Biochemist: The target is a polymerase beta nucleotidyltransferase domain-containing protein from Burkholderiales, possibly just one domain of it: MRYGLSSQVIEQLRTVFSKYPTIEVVYLFGSRASGHFKDGSDIDLAVVASAMTESNFNSLWNEIDALPLVFKVDCIHFEKLENEALKKNILKNGVQFYPA

The starting design is a 79-residue minibinder: NSLFEPSKNPLIRQAQRRARNLVAKVRKHGLPDDLVDRIEATVDDLRRHAEEDNSYDAQKAAGRILWDIKLEIKRRAAQ

In silico complex, binder last:
């Protein structure tokens, strides 16, 4: 069990990401990446994909949202963030979630 | 309608899409409009706060509210 998540949850998420070849890397950030999480903590994911269109990102998000997970998944498109402090934190402290 | 109004903020556009998906689910299950009202109010609040200072914090708060509404839709649809 990694990041407080079962292998099934990890595999479900990674399977969705594998459908999108423009994804360069996905970082897990927030409480699960820092180790300061509770059982019900959010899954915070930053998708690094400079060539991904907004339409493709929306499709990705819809597939994630359709997964039968009991956890809230916050999936953001890294290059579209305007908050530079958040971007620096993700790069510094994030854990590579995808590819495995 | 605030769920369809264009925004330059990609986090607001993401929340609007979540909200539209939730409204579609409410309608699909024939549930009362009280949930639609809450969804629309959540996006309205987000747009106001995002104009002020910190759209990420506002997006996270709205995201939590929309997630709770999603769970409520699921509970009502299962009854």
């Amino acid at each position: 069990m990694r990041y407080g998540l079962s292998s099934q949850v990890i595999e479900q998420l990674r399977t969705v990401f594998s459908k999108y070849p423009t994804i360069e890397v996905v970082y897990l950030f927030g409480s699960r990446a820092s180790g300061h999480f509770k059982d019900g903590s959010d899954i915070d994911l930053a998708v690094v994909a400079s060539a991904m269109t907004e339409s493709n990102f929306n499709s990705l998000w819809n597939e994630i949202d359709a997964l039968p997970l009991v956890f809230k998944v916050d999936c953001i498109h890294f290059e579209k963030l305007e908050n530079e402090a958040l971007k620096k934190n993700i790069l510094k402290n994030g854990v590579q979630f995808y590819p495995a | 309608n605030s769920l369809f109004e264009p925004s330059k903020n990609p986090l607001i556009r993401q929340a609007q899409r979540r909200a539209r998906n939730l409204v579609a689910k409410v309608r699909k299950h024939g549930l009362p409009d009280d949930l639609v009202d809450r969804i629309e109010a959540t996006v309205d609040d987000l747009r106001r706060h995002a104009e002020e200072d910190n759209s990420y914090d506002a997006q996270k708060a709205a995201g939590r509210i929309l997630w709770d509404i999603k769970l409520e839709i699921k509970r009502r649809a299962a009854q």

Where do they meet?

Structural biologist: Binder helices 1 and 3 cover a target surface with an aromatic side chain, Trp61, several acids, including Asp42, Asp44, Asp65 and Asp74, and a loop running from Lys80 to Asn83. Every structure and outcome here reflects a model's prediction of the interface, and none is a laboratory measurement.

Biochemist: Taking each mutant against the baseline, the best design so far, what does p.Glu52Pro do?

Structural biologist: Predicted affinity rises, and this becomes the baseline. Glu52, in the loop before helix 3, has no stable partner. Proline only grazes target Glu82, but binder Asp53 gains a backbone hydrogen bond to target Asn83. Stiffening the loop, or removing an acid near another, may help.

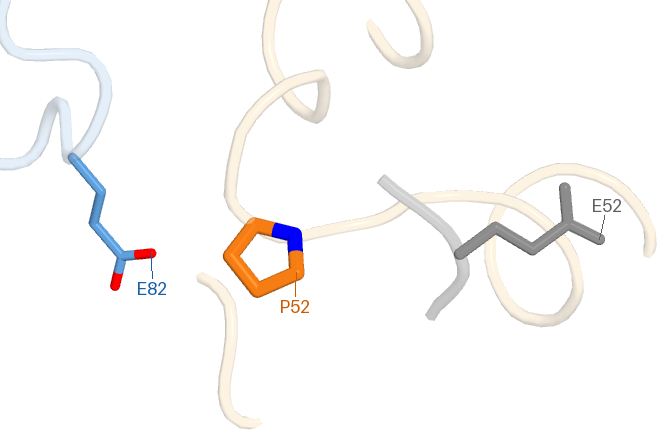
The p.Glu52Pro edit near target Glu82, with the old binder overlaid on the new pose, the old side chain gray, the new one orange and target residues blue. Only one of the repeated predictions is pictured each time, with dashes for its possible hydrogen bonds; the discussion ignores those that don't recur across predictions.

Biochemist: What about p.Gln14Leu, in helix 1?

Structural biologist: It is inferior by the score. Leucine rests against target Trp61 but cannot make glutamine's hydrogen bond to the backbone of target Cys75. The bond from binder Asp53 also disappears, and the nonpolar contact apparently fails to compensate.

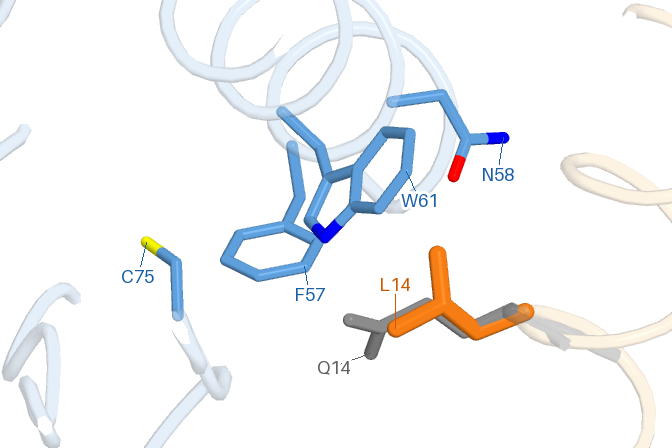
The p.Gln14Leu edit among target Phe57, Asn58, Trp61 and Cys75.

Biochemist: And p.Lys70Arg, in helix 3?

Structural biologist: The predicted effect is neutral, so lysine stays. Both long, positive side chains form a salt bridge with target Asp65 and a hydrogen bond to its backbone.

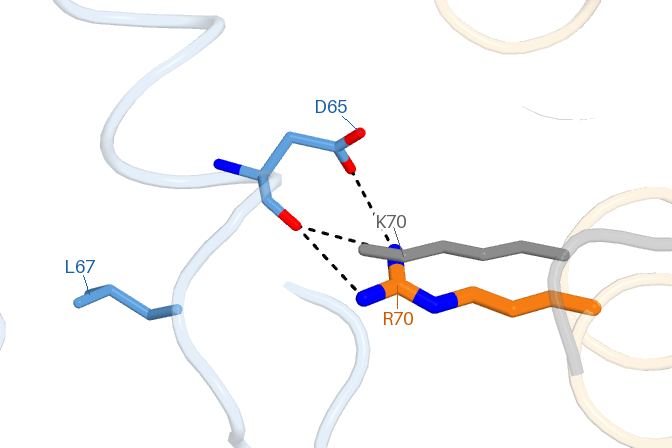
The p.Lys70Arg edit beside target Asp65 and Leu67.

Biochemist: How does p.Arg13Phe + p.Asn21Asp + p.Gly63Ala fare?

Structural biologist: Predicted affinity falls sharply, and the binder cannot be placed reliably. Phenylalanine cannot replace Arg13's salt bridge to target Glu54. Binder Asn21 and Gly63 only skim target Asn62 and Lys72 in the baseline, but any of these edits could be responsible.

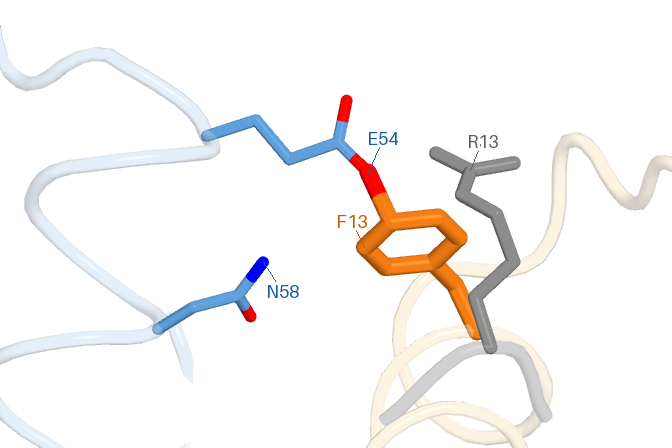
The p.Arg13Phe edit with target Glu54 and Asn58.

Biochemist: What happens with p.Arg13Lys + p.Gln14His + p.Arg64Thr?

Structural biologist: This mutant is far inferior by the score, with an uncertain pose. It alters the binder's links to target Glu54, the Cys75 backbone and Asp42 together. Threonine cannot keep Arg64's salt bridge to that aspartate, though its share of the loss is unknown.

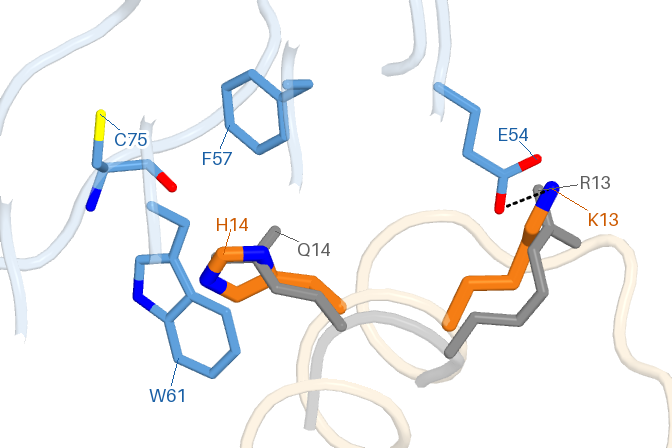
The p.Arg13Lys and p.Gln14His edits near target Glu54, Phe57, Trp61 and Cys75.

Biochemist: And p.Pro10Asp, at the start of helix 1?

Structural biologist: The predicted effect is negative. Proline's ring sits against target Lys80, whereas aspartate merely brushes it and forms no salt bridge. Binder Tyr56 also loses touch with target Ile76. A nonpolar fit seems more useful here than an opposite charge.

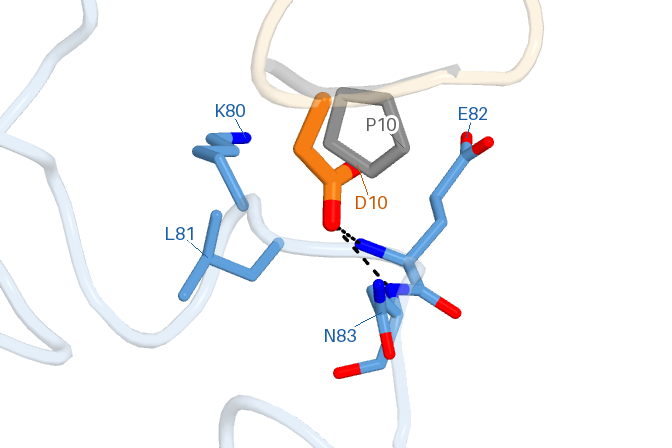
The p.Pro10Asp edit near target Lys80 and Leu81, with the old binder overlaid on the new pose.

Biochemist: What does p.Lys60Arg do in helix 3?

Structural biologist: Predicted affinity falls. Arginine keeps lysine's salt bridges to target Asp42, Asp44 and Asp74, while binder Arg64 loses its packing against target Lys72. The bulkier group may fit less well, but the contacts don't settle it.

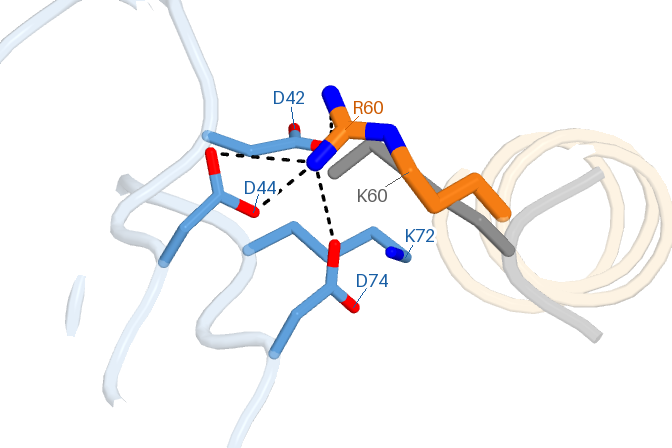
The p.Lys60Arg edit among target Asp42, Asp44, Lys72 and Asp74.

Biochemist: How about p.Gln14Leu + p.Arg18Lys + p.Ser55Arg?

Structural biologist: It is superior by the score, and all three edits enter the baseline. Leu14 trades the backbone bond for contact with target Phe57 and Trp61, and Lys18 lies against that tryptophan as arginine does. In helix 3, Arg55 forms a salt bridge with target Glu82, where serine has no lasting partner. Binder Asn9 also bonds to that glutamate, although binder Asp53 and Tyr56 lose hydrogen bonds. Since Leu14 alone is unfavorable, the gain presumably depends on one or both companions.

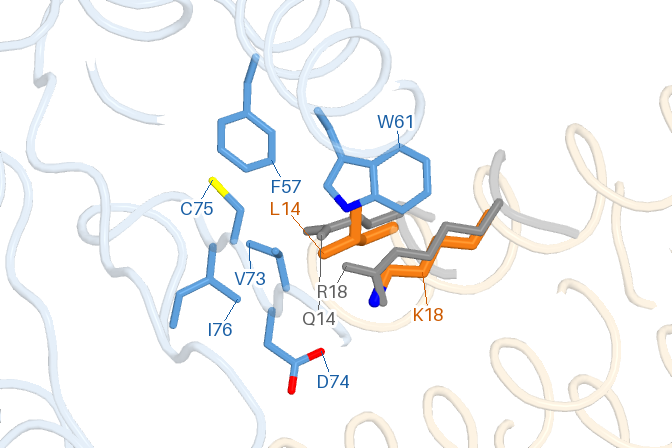
The p.Gln14Leu and p.Arg18Lys edits near target Phe57, Trp61, Asp74 and Cys75.

Biochemist: What comes of p.Arg17Glu + p.Arg55Gln + p.Lys70Glu?

Structural biologist: The predicted effect is negative. Glu17, in helix 1, exchanges contact with target Asn58 for a hydrogen bond to target Asn62. Gln55 bonds to the backbone of target Glu82 but loses the salt bridge, and Glu70 puts an acid beside target Asp65. Together they probably suit this acidic surface poorly.

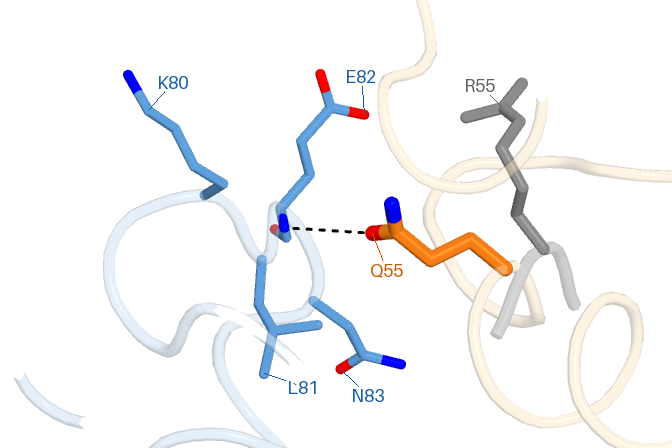
The p.Arg55Gln edit beside target Lys80, Leu81, Glu82 and Asn83.

Biochemist: And p.Pro52His?

Structural biologist: Predicted affinity falls steeply, leaving no dependable pose. Proline hardly reaches target Glu82, so its value may lie in shaping the binder's loop.

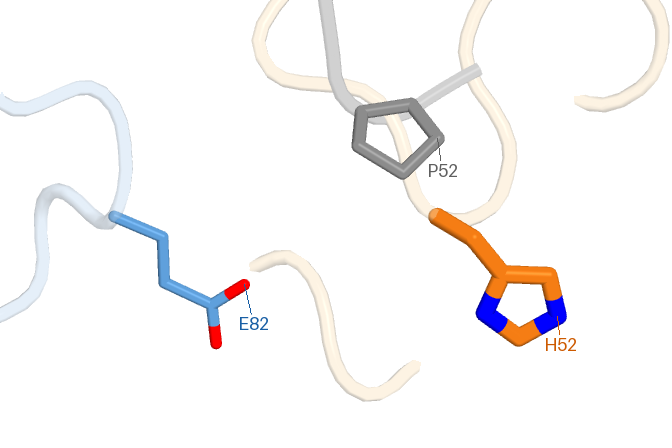
The p.Pro52His edit near target Glu82.

Biochemist: What about p.Arg17Gly?

Structural biologist: That is inferior by the score. Glycine has no side chain to lay against target Asn58, and its flexibility may also weaken helix 1.

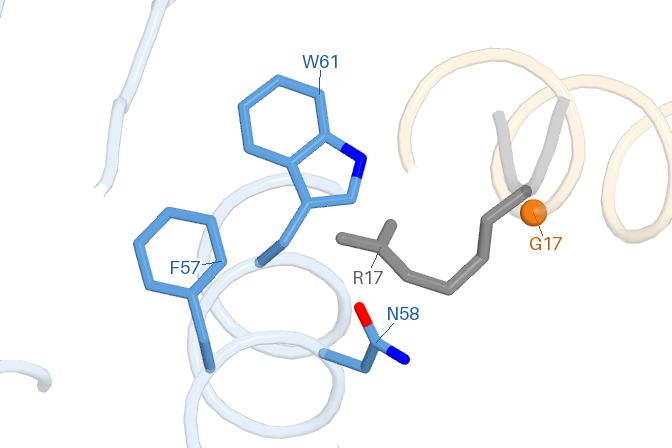
The p.Arg17Gly edit facing target Phe57, Asn58 and Trp61.

Biochemist: And p.Arg17Lys?

Structural biologist: Predicted affinity is essentially unchanged, and arginine stays. Lysine gives up target Asn58 and only grazes target Asn62, suggesting that arginine's particular contact is dispensable.

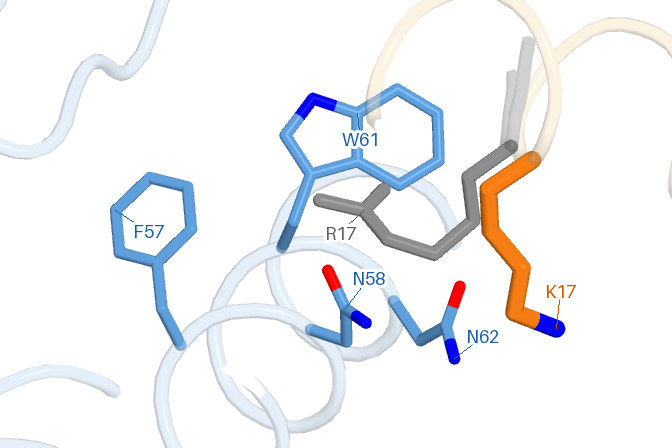
The p.Arg17Lys edit facing target Phe57, Asn58, Trp61 and Asn62.

Biochemist: What does p.Glu40Tyr do in helix 2?

Structural biologist: The predicted effect is strongly negative, and the binder's placement becomes uncertain. Glu40 has no persistent contact with the target, so the interface doesn't explain this. The binder's own fold might be disturbed.

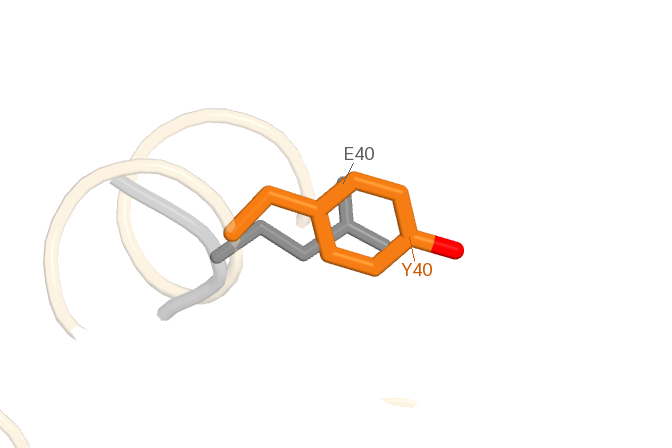
The p.Glu40Tyr edit, with no target residue close enough to draw.

Biochemist: How does p.Lys70His fare?

Structural biologist: It is far inferior by the score, without a trustworthy pose. Histidine is shorter than lysine or arginine and mostly uncharged, so it probably cannot hold target Asp65 as they do.

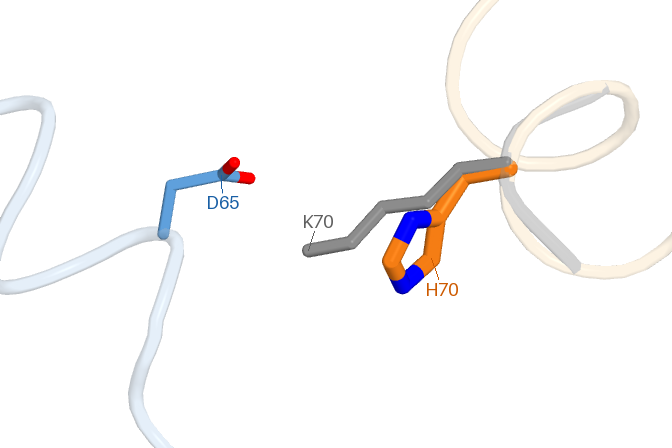
The p.Lys70His edit near target Asp65, with the mutant overlaid on the baseline's pose.

Biochemist: And p.Leu11Ile + p.Lys18Gln + p.Asp53Lys?

Structural biologist: Predicted affinity falls. In helix 1, Ile11 loses leucine's contact with target Leu81, and Gln18 scarcely meets target Trp61. Lys53, like aspartate, only skims target Asn83. Thinner packing is a plausible cause, though the edits cannot be separated.

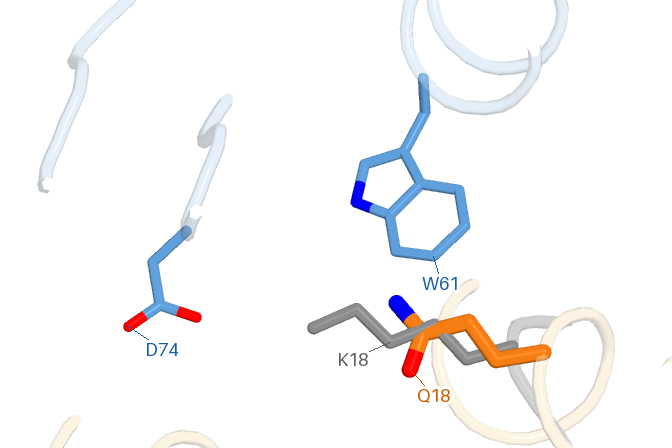
The p.Lys18Gln edit near target Trp61 and Asp74.

Biochemist: What about p.Asp53Ser?

Structural biologist: The score hardly moves, and the baseline stands. Serine drops a faint contact with target Asn83, so this loop side chain seems to contribute little.

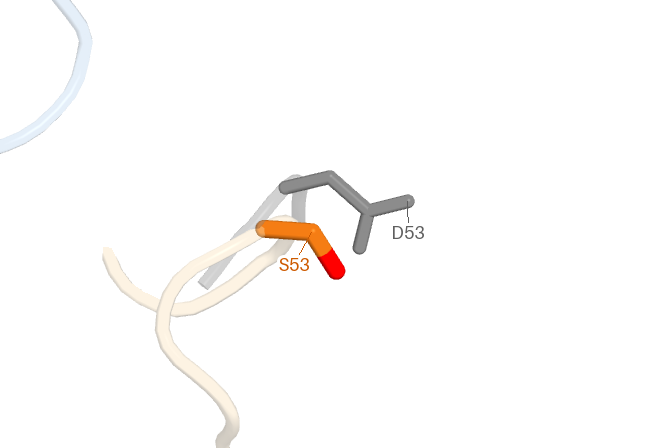
The p.Asp53Ser edit, with no target residue close enough to draw.

Biochemist: What happens with p.Arg17Met?

Structural biologist: Predicted affinity rises greatly, and methionine joins the baseline. Where arginine rests against target Asn58, methionine also reaches target Trp61 and Asn62. Binder Lys60 loses its bridge to target Asp42 but moves away from the like charge of target Lys72. Given the glycine and lysine results, position 17 appears to favor a long, flexible, nonpolar side chain.

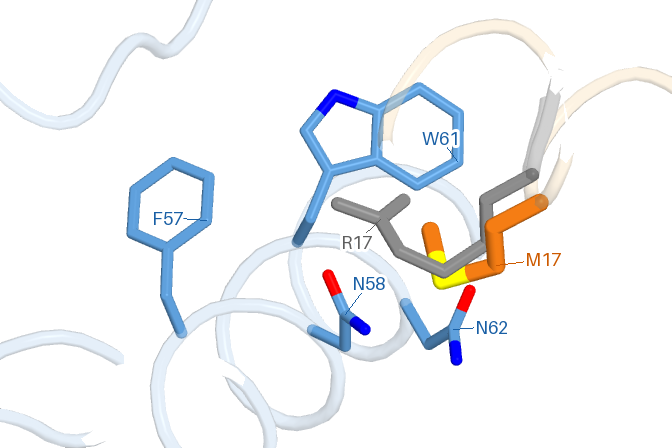
The p.Arg17Met edit among target Phe57, Asn58, Trp61 and Asn62.

Biochemist: And p.Pro10Ala + p.Tyr56Phe + p.Lys70Arg?

Structural biologist: The predicted effect is strongly negative, with no reliable placement. In the baseline, Pro10 meets target Lys80, and Tyr56, in helix 3, nestles among target Phe29, Ile76, Leu81 and Leu86. Arg70 alone is neutral on an earlier baseline, so suspicion falls on losing the proline ring or the tyrosine hydroxyl.

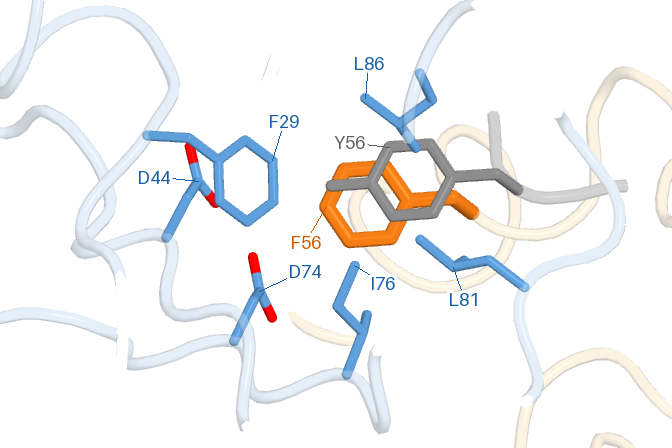
The p.Tyr56Phe edit among target Phe29, Asp44, Asp74, Ile76, Leu81 and Leu86.

Biochemist: How about p.Leu14Val + p.Lys18Leu + p.Asn21Ser?

Structural biologist: Predicted affinity falls heavily, and the pose is again uncertain. All three side chains shorten along helix 1, which may spoil both the cover over target Phe57 and Trp61 and the baseline's hydrogen bond from Asn21 to target Asn62. No single edit can be blamed.

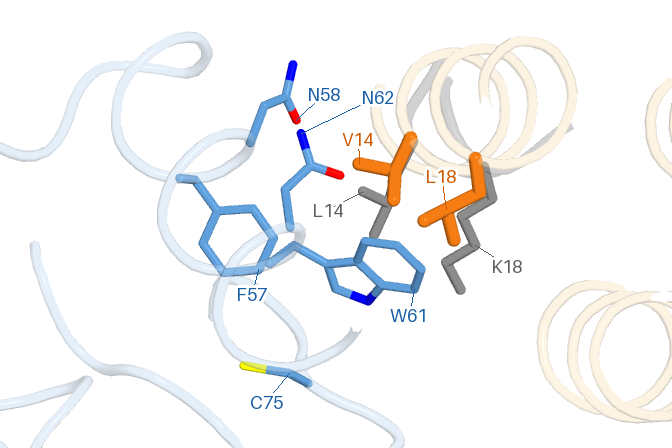
The p.Leu14Val and p.Lys18Leu edits near target Phe57, Trp61 and Asn62, with the mutant overlaid on the baseline's pose.

Biochemist: Which design is best overall?

Structural biologist: The one carrying p.Gln14Leu + p.Met17's parent edit, p.Arg17Met, together with p.Arg18Lys + p.Glu52Pro + p.Ser55Arg. It is far superior to the start by the score, and its predicted interface is confident: NSLFEPSKNPLIRLAQMKARNLVAKVRKHGLPDDLVDRIEATVDDLRRHAEPDNRYDAQKAAGRILWDIKLEIKRRAAQ

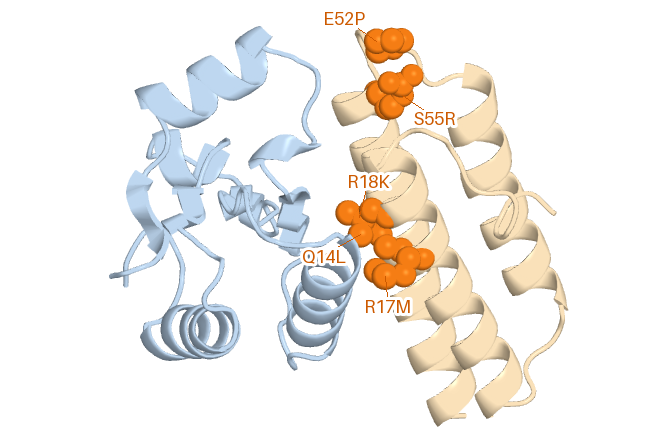
The whole final complex, with the target pale blue, the binder pale orange and side chains that differ from the start as orange spheres.

Biochemist: So what does this target want from a binder?

Structural biologist: The predictions favor nonpolar packing flanked by positive charges. On helix 1, binder Leu14, Met17 and Lys18 cover target Trp61, with methionine the clearest individual gain and leucine favored only in combination. Binder Pro10, Leu11 and Tyr56 meet the patch around target Lys80 and Leu81, binder Trp67 lies against target Phe71 and Lys72, and Pro52 suits the binder's loop.

Around these, binder Arg13 pairs with target Glu54, Arg55 with target Glu82 and Arg64 with target Asp42. Binder position 60 prefers lysine for target Asp44 and Asp74, while position 70 accepts lysine or arginine for target Asp65.

The predictions argue against aspartate at binder position 10, glycine at 17, tyrosine at 40 and histidine at 52 or 70. Less certainly, since those edits come in groups, they discourage shortening the side chains around target Trp61 or stripping positive charge from opposite the target's acids.